Student: The target is a bacterial DNA-binding protein, or possibly one domain of it: MAGLEPAHGDEILTIKEVAANLRLAARTLRQWADVGIIPAFKLGRQWRFRRTDIENWLRGGADRRKFDG

The starting nanobody, numbered sequentially along its chain, is: QVQLVESGGGLVQAGGSLRLSCAASGRTSSLSAVGWFRQAPGKEREFVAAIAWSSGFAYYADSVKGRFTISRDNAKNTVYLQMNSLKPEDTAVYYCAARTRSSTNSFGLEYPYWGQGTQVTVSS

In silico complex, binder last:
């Protein structure tokens, strides 16, 4: 990816970063990711989060508890 | 890779109780979570409850909180849904679904493995 910066909306966050932003324990956030409450993806064995997905999820309110197929 | 079989559905009067079971087989060592979903005729499938396999953390839809309890028995590779204080609006086909730690291919809230479903009918 020489010469390209990812757009800020493509920023990939770690458990630690998201937990800090949400003021949650990392363990709680991991539990949420395990069951699929929060939008997350695996990179290797670690949960990762796209900043835009987290921001949209926070704005979504009550719909956070719905799971789409 | 993972197979799921539900059981325990049936007909029950309003206010009654049922316990559903979901037996998992195959590559169960990779389970991340198991959940229950339901679909009433003419309605979209909706989330009911899920449990994280390793930690036992449980999460519930608002409509069932306080009435339903999800639990697991890792030795039997089985998840249970205890349904108390049942209402006619709980009538649906209940599906067990699972996600694994080896899934790396998607964003969001995806359960790729599904059972065949078990009918729950709550009469008034």

Tutor: All the structures and changes in binding here are predicted, and none is measured.

Student: In the first step, does the T104S, L109Q, Y111N version bind better than the starting baseline?

Tutor: No, it is predicted to be a far poorer binder. All three mutations are in CDR3. In the baseline, L109 rests against the target's G36, I37 and F67, Y111 hydrogen-bonds to the backbone of target V35, and T104 only grazes target K42. The variant has no reliable pose, so its contacts are unknown, but polar glutamine may suit that hydrophobic patch poorly.

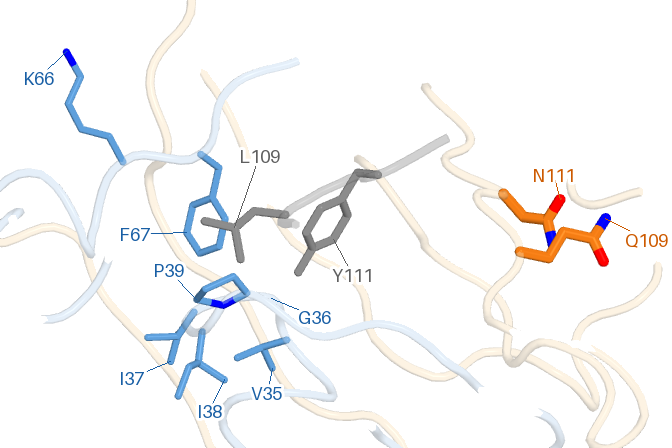
L109Q and Y111N laid onto the baseline pose near target V35, I37 and F67, with old side chains gray, new ones orange and target residues blue. The close-ups each come from a single predicted structure, whose polar contacts are dashed; the discussion ignores those that don't recur across predictions.

Student: Are R99T, T104G and Y111H good or bad for binding?

Tutor: Very bad, by prediction. The baseline's R99, in CDR3, hydrogen-bonds to the backbone of target D34 and leans on V35, beside Y111's bond. Shortening both side chains could loosen the hold on this helix, though no dependable pose emerges to show it.

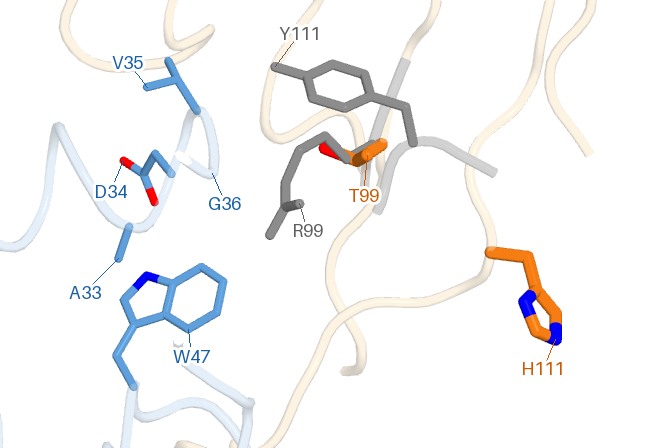
R99T and Y111H laid onto the baseline pose near target D34 and V35.

Student: Would S32L, F107R and L109G change how the binder binds?

Tutor: Yes, it is expected to bind more weakly, and its pose is uncertain. Leucine cannot offer the hydroxyl that S32, in CDR1, has near the target's D34 backbone. Glycine removes L109's hydrophobic side chain, and arginine replaces a ring lying against target R50, where it might be repelled.

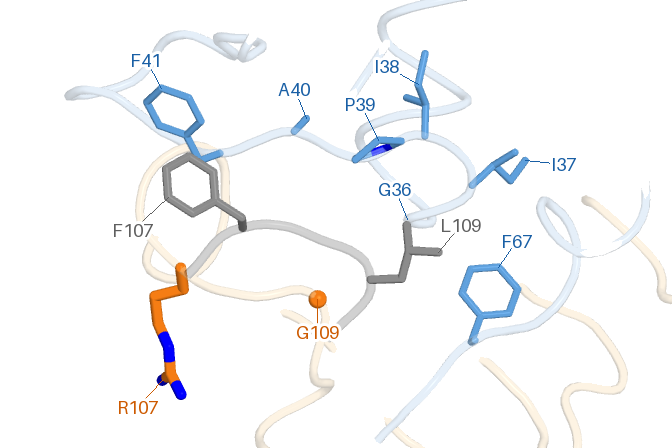
L109G and F107R laid onto the baseline pose near target I37, P39 and F67.

Student: Do R99F and R101D leave binding intact?

Tutor: No, they severely impair predicted binding. Phenylalanine cannot make R99's side-chain hydrogen bonds and may be too rigid beside target V35. R101, also in CDR3, only brushes target K42. Without a trustworthy pose, the cause stays open.

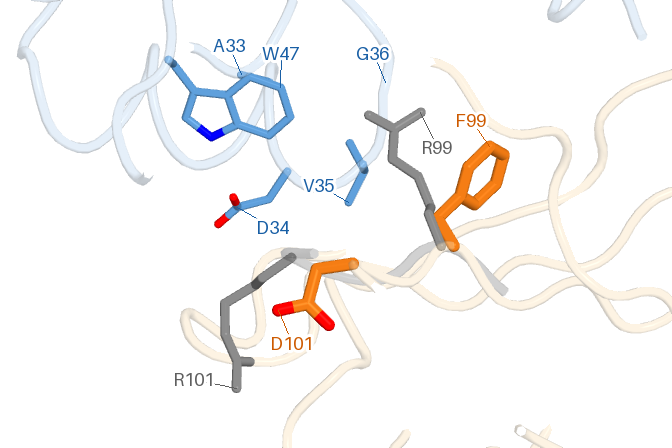
R99F and R101D laid onto the baseline pose near target D34 and V35.

Student: How does binding shift, if at all, with F107Y and L109Y?

Tutor: Predicted binding hardly shifts, so the baseline stays. Y109 keeps the target's G36, I37 and F67 and adds R65 and K66. However, Y107 leaves R50 and only skims P39 and D53, and the binder's S32 loses its hydrogen bond. The gains and losses may cancel.

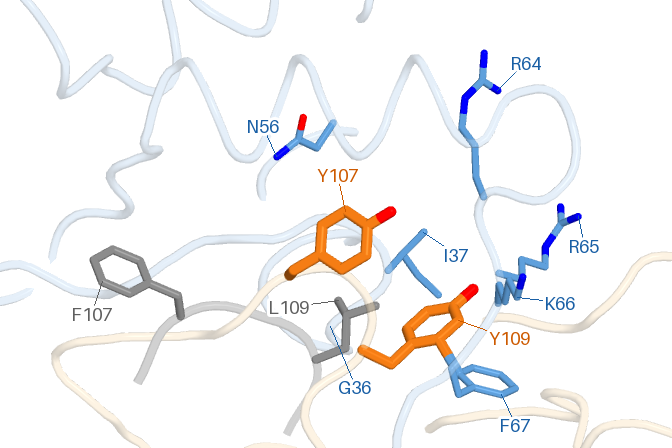
L109Y and F107Y near target I37, R65, K66 and F67.

Student: Tell me if A52G and G108Y compromise binding.

Tutor: They don't; they strengthen predicted binding, and this becomes the baseline. In CDR3, G108 had little contact, whereas Y108 lays its ring against target I37. Position 52, in CDR2, stays marginal beside target V35. The pose moves: the binder's N105 now hydrogen-bonds to target R50, S106 bonds to the A40 backbone, and S32 sits closer against D34. The binder's F47 and A50 lose their packing with target F67 and V35, respectively. Covering hydrophobic I37 plausibly helps, but the mutations come together, so neither gets sole credit.

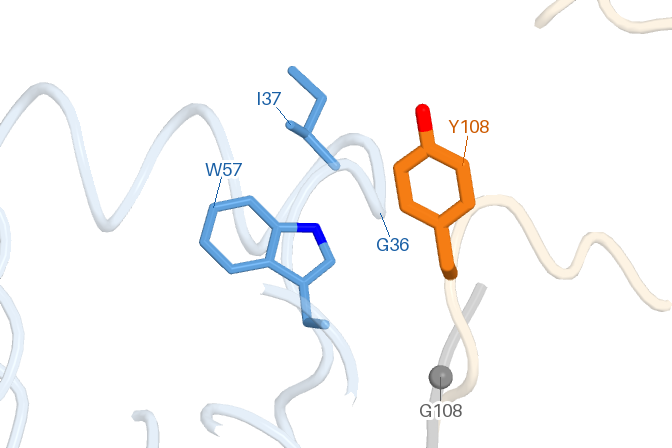
G108Y near target G36, I37 and W57, with the old binder laid onto the new pose.

Student: Is the S32G, G52F, F57M version a better binder than the baseline?

Tutor: No, it is modelled as much poorer, with no clear placement. F57, in CDR2, covers the target's Q31, W32, V35 and I37, and methionine lacks its flat ring. Glycine removes S32's hydroxyl, while phenylalanine at 52 may crowd target V35.

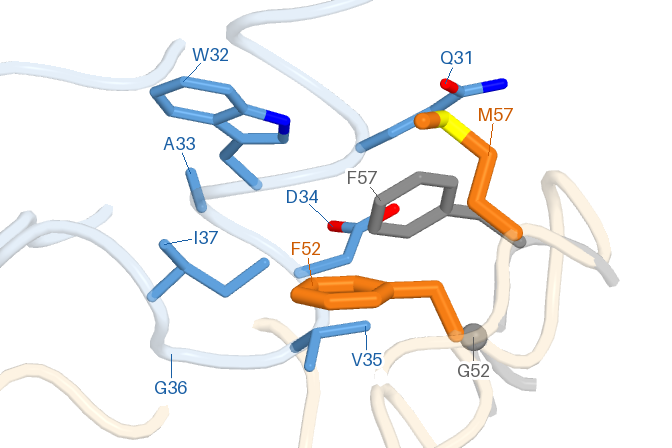
F57M and G52F laid onto the baseline pose near target Q31, W32, V35 and I37.

Student: Are I51V and F57Y good or bad for binding?

Tutor: Neither, in the prediction, so they are not kept. Position 51, in CDR2, hardly reaches target V35 either way. Y57 gains a hydrogen bond to target W32 and keeps Q31 and I37, but gives up V35, and the binder's N105 loses its bond to R50. It looks like an even trade.

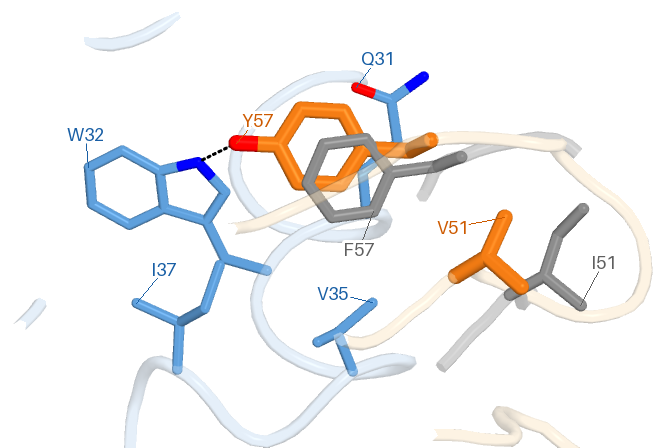
F57Y and I51V near target Q31, W32, V35 and I37.

Student: Would F57Y, S106L and Y108G make any difference?

Tutor: Yes, the computed binding is weaker. L106 loses the bond to target A40 and finds no lasting contact, and both Y57 and G108 let go of target I37. The binder's N105 exchanges R50 for G36, P39 and the I38 backbone, apparently without compensating. Since F57Y was tolerated in the previous step, the CDR3 mutations are the likelier cause.

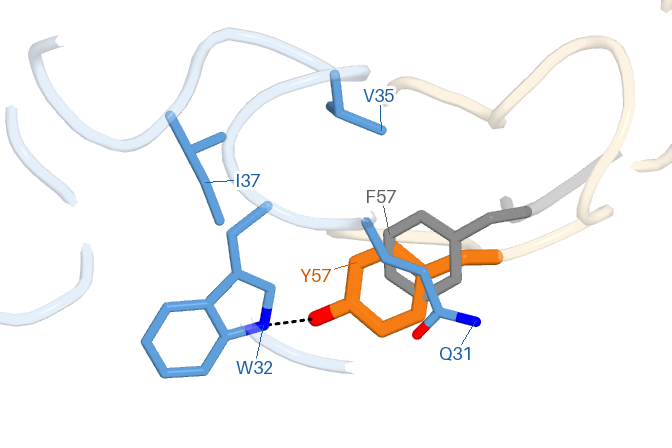
F57Y near target Q31, W32, V35 and I37.

Student: Does binding stay intact with G52L, R101A and L109F?

Tutor: No, it is predicted to suffer. L52 now presses against the target's D34 and V35, but the pose shifts, and the binder's S32 and A33 lose their hold on those same residues. Leucine may be wedging CDR1 away. A101 loses a faint touch on target K42, and F109 lies against G36 without the backbone-to-backbone hydrogen bond that L109 makes in this baseline.

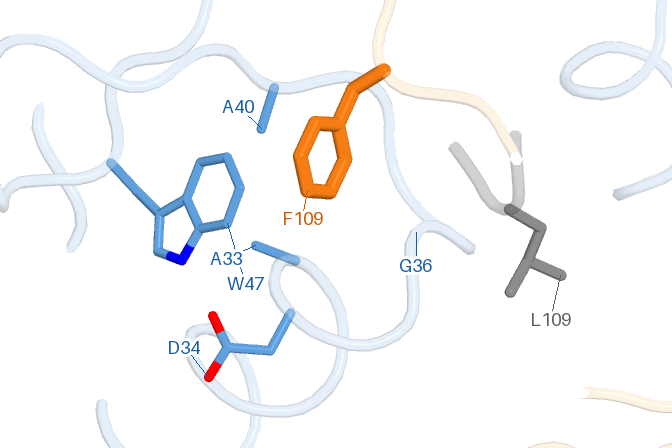
L109F near target G36 and A40, with the old binder laid onto the new pose.

Student: Which way does binding move, if at all, with S32K and T104G?

Tutor: Downward, according to the prediction. K32 still touches target D34, but loses serine's backbone bond and forms no salt bridge. Position 104 remains peripheral. As the pose changes, the binder's N105 and S106 lose their bonds to target R50 and A40, which may explain the decline.

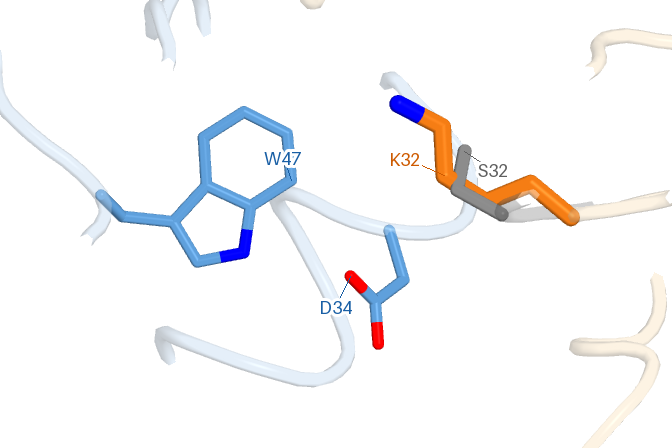
S32K near target D34 and W47.

Student: Do A33S, S55I and R101Y compromise binding?

Tutor: Yes, predicted binding is badly compromised, and the pose is unresolved. The binder's A33, in CDR1, nestles against target V35, where a polar hydroxyl may be unwelcome. S55, in CDR2, and R101 make only glancing contacts with target Q31 and K42, so their contacts explain little.

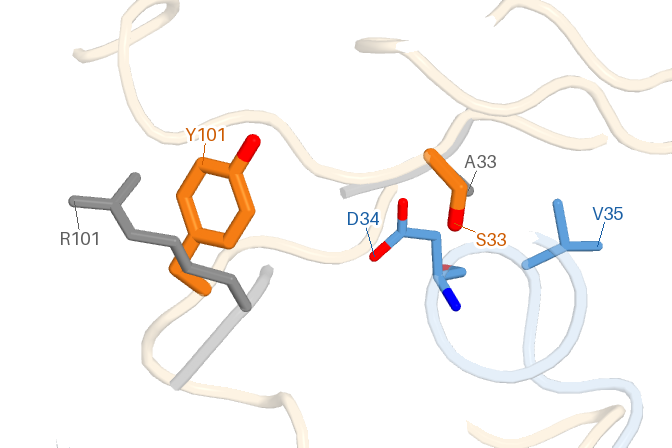
A33S and R101Y laid onto the baseline pose near target D34 and V35.

Student: Does the S32H, A50W version beat the baseline?

Tutor: No, it is expected to bind far less well, and it cannot be placed with confidence. Histidine replaces the small serine bonded to target D34. The binder's A50, in CDR2, sits just off target V35, and tryptophan may simply not fit there.

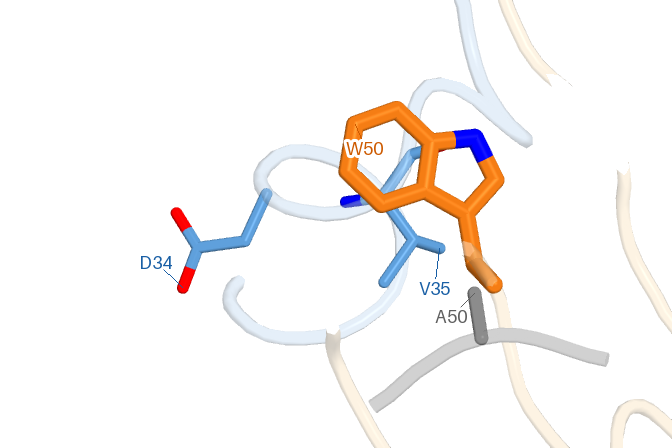
A50W near target D34 and V35.

Student: Good or bad for binding: Y108P with L109I?

Tutor: Bad, as modelled. P108 loses target I37, and I109 touches G36 without the backbone bond. The binder's F107 and Y111 pick up target P39 and F67, but N105 and S106 lose their hydrogen bonds. Proline and a beta-branched residue both restrict the backbone, so they may distort CDR3.

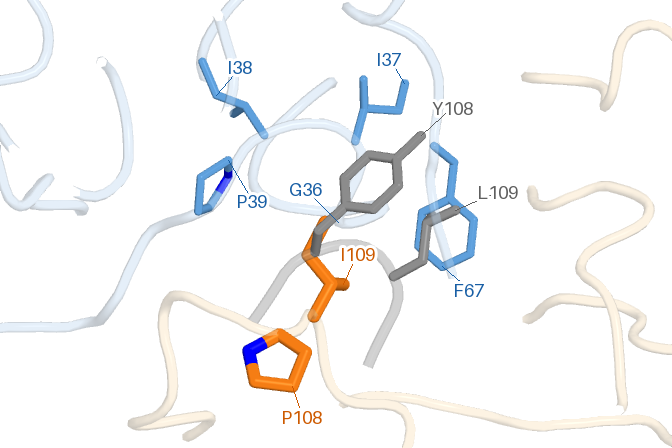
L109I and Y108P near target G36, I37 and F67, with the old binder laid onto the new pose.

Student: Would S32N, Y59W and R99P alter binding?

Tutor: Yes, it is predicted to be much weaker, with no credible pose. S32 and R99 both hydrogen-bond to the target's D34 backbone, so this disturbs both partners at once. Proline could also bend the start of CDR3, and tryptophan adds bulk where Y59, in CDR2, meets target I37.

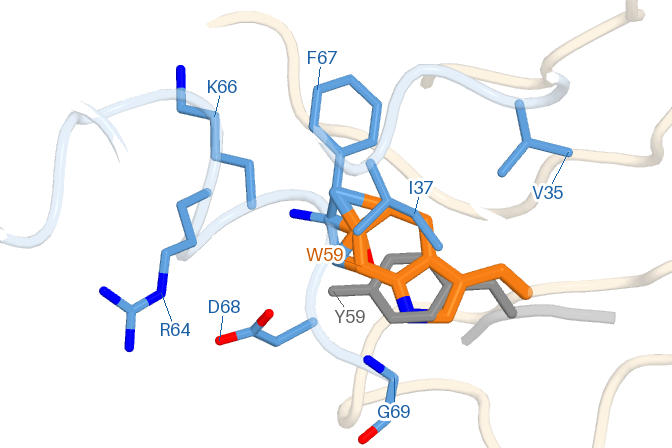
Y59W near target I37, R64 and F67.

Student: Do S32R, S55D and N105G leave binding intact?

Tutor: Yes, and they improve predicted binding, giving a new baseline. R32 trades serine's backbone bond for a salt bridge with target D34, and reaches W47 and K42. The pose shifts, bringing the binder's A50 against target V35 and L109 against I37, while F57 leaves I37. There are apparent costs: R32 is near positive K42, D55 is near negative D34, and G105 loses the bond to R50. Arginine's broad tip may engage this surface as lysine did not, but no variant isolates it.

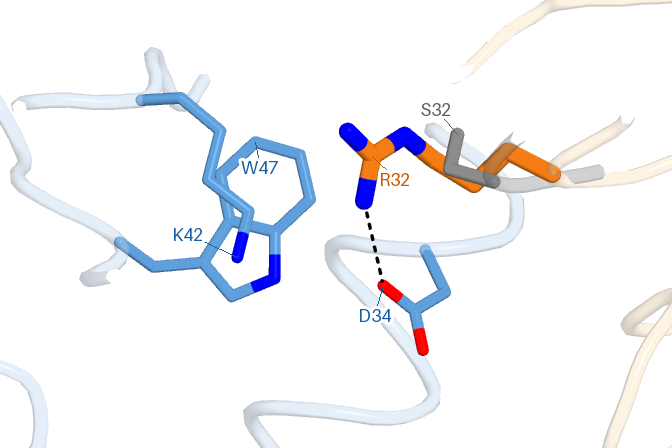
S32R near target D34, K42 and W47.

Student: How does binding respond to F57Y and L109R?

Tutor: It falls in the prediction. Y57 keeps its contacts and adds a hydrogen bond to target W32. R109 retains the backbone bond with target G36 but loses I37. That points tentatively to the charged side chain being a poor partner for this hydrophobic spot.

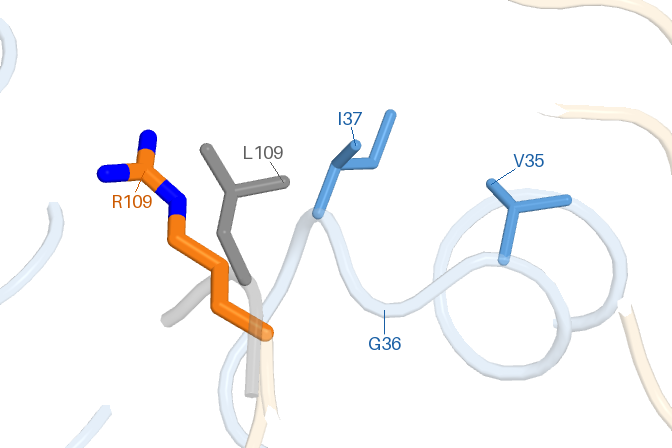
L109R near target V35, G36 and I37.

Student: Tell me whether D55S, R99M and S106H compromise binding.

Tutor: They don't; predicted binding strengthens, and they are kept. Restoring S55 replaces a like-charge encounter with a hydrogen bond to target D34. M99 gives up the D34 backbone bond but lies against V35 and G36. H106 reaches target R50 and D53, hydrogen-bonding to D53, where serine only skimmed P39 and A40. In the shifted pose, the binder's F57 regains I37, and R32 leaves K42 and swaps its salt bridge for bonds to the target's A33 and D34 backbone. R32 may thus take over R99's role, though the contributions cannot be separated.

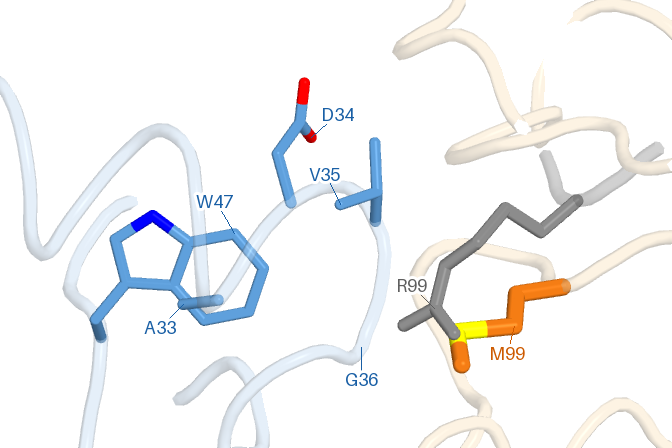
R99M near target D34, V35 and G36.

Student: Which design is best overall?

Tutor: That last one, which carries S32R, A52G, R99M, N105G, S106H and G108Y. It is predicted to bind far better than the start, with a confidently modelled interface. Its sequence is: QVQLVESGGGLVQAGGSLRLSCAASGRTSSLRAVGWFRQAPGKEREFVAAIGWSSGFAYYADSVKGRFTISRDNAKNTVYLQMNSLKPEDTAVYYCAAMTRSSTGHFYLEYPYWGQGTQVTVSS

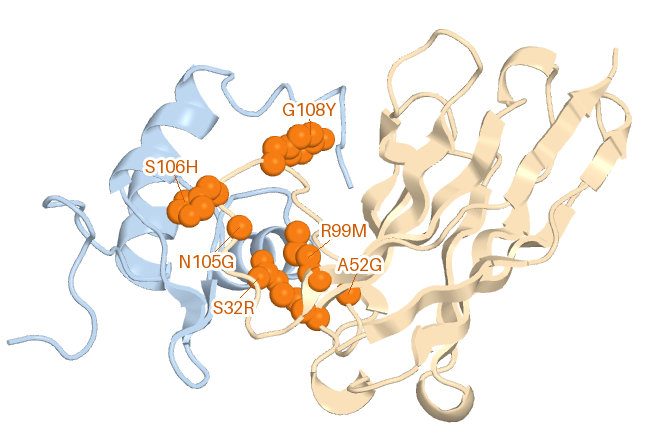
The final complex, with the target pale blue, the binder pale orange and side chains that differ from the start as orange spheres.

Student: So what does this target want from a binder?

Tutor: The predictions favor nonpolar cover over the target's V35, G36 and I37. The binder supplies it with small A33, flexible M99, and aromatic rings at 57, 59 and 108. L109 and the framework's F37, R45, F47 and W114 gather around target F67.

They also favor hydrogen bonds around that patch: the binder's R32 to the target's A33 and D34 backbone, S55 to D34, Y111 to the V35 backbone, L109's backbone to G36, and H106 to D53. The salt bridge to D34 appears dispensable.

As for what to avoid, the predictions lean against bulk at binder positions 50 and 52, proline at 99 or 108, losing the rings at 57, 108 or 111, and glycine or polar residues such as glutamine and arginine at 109. A negative charge beside target D34 also looks unhelpful. These preferences are inferred from combined mutations, and they can depend on the pose and the neighboring residues.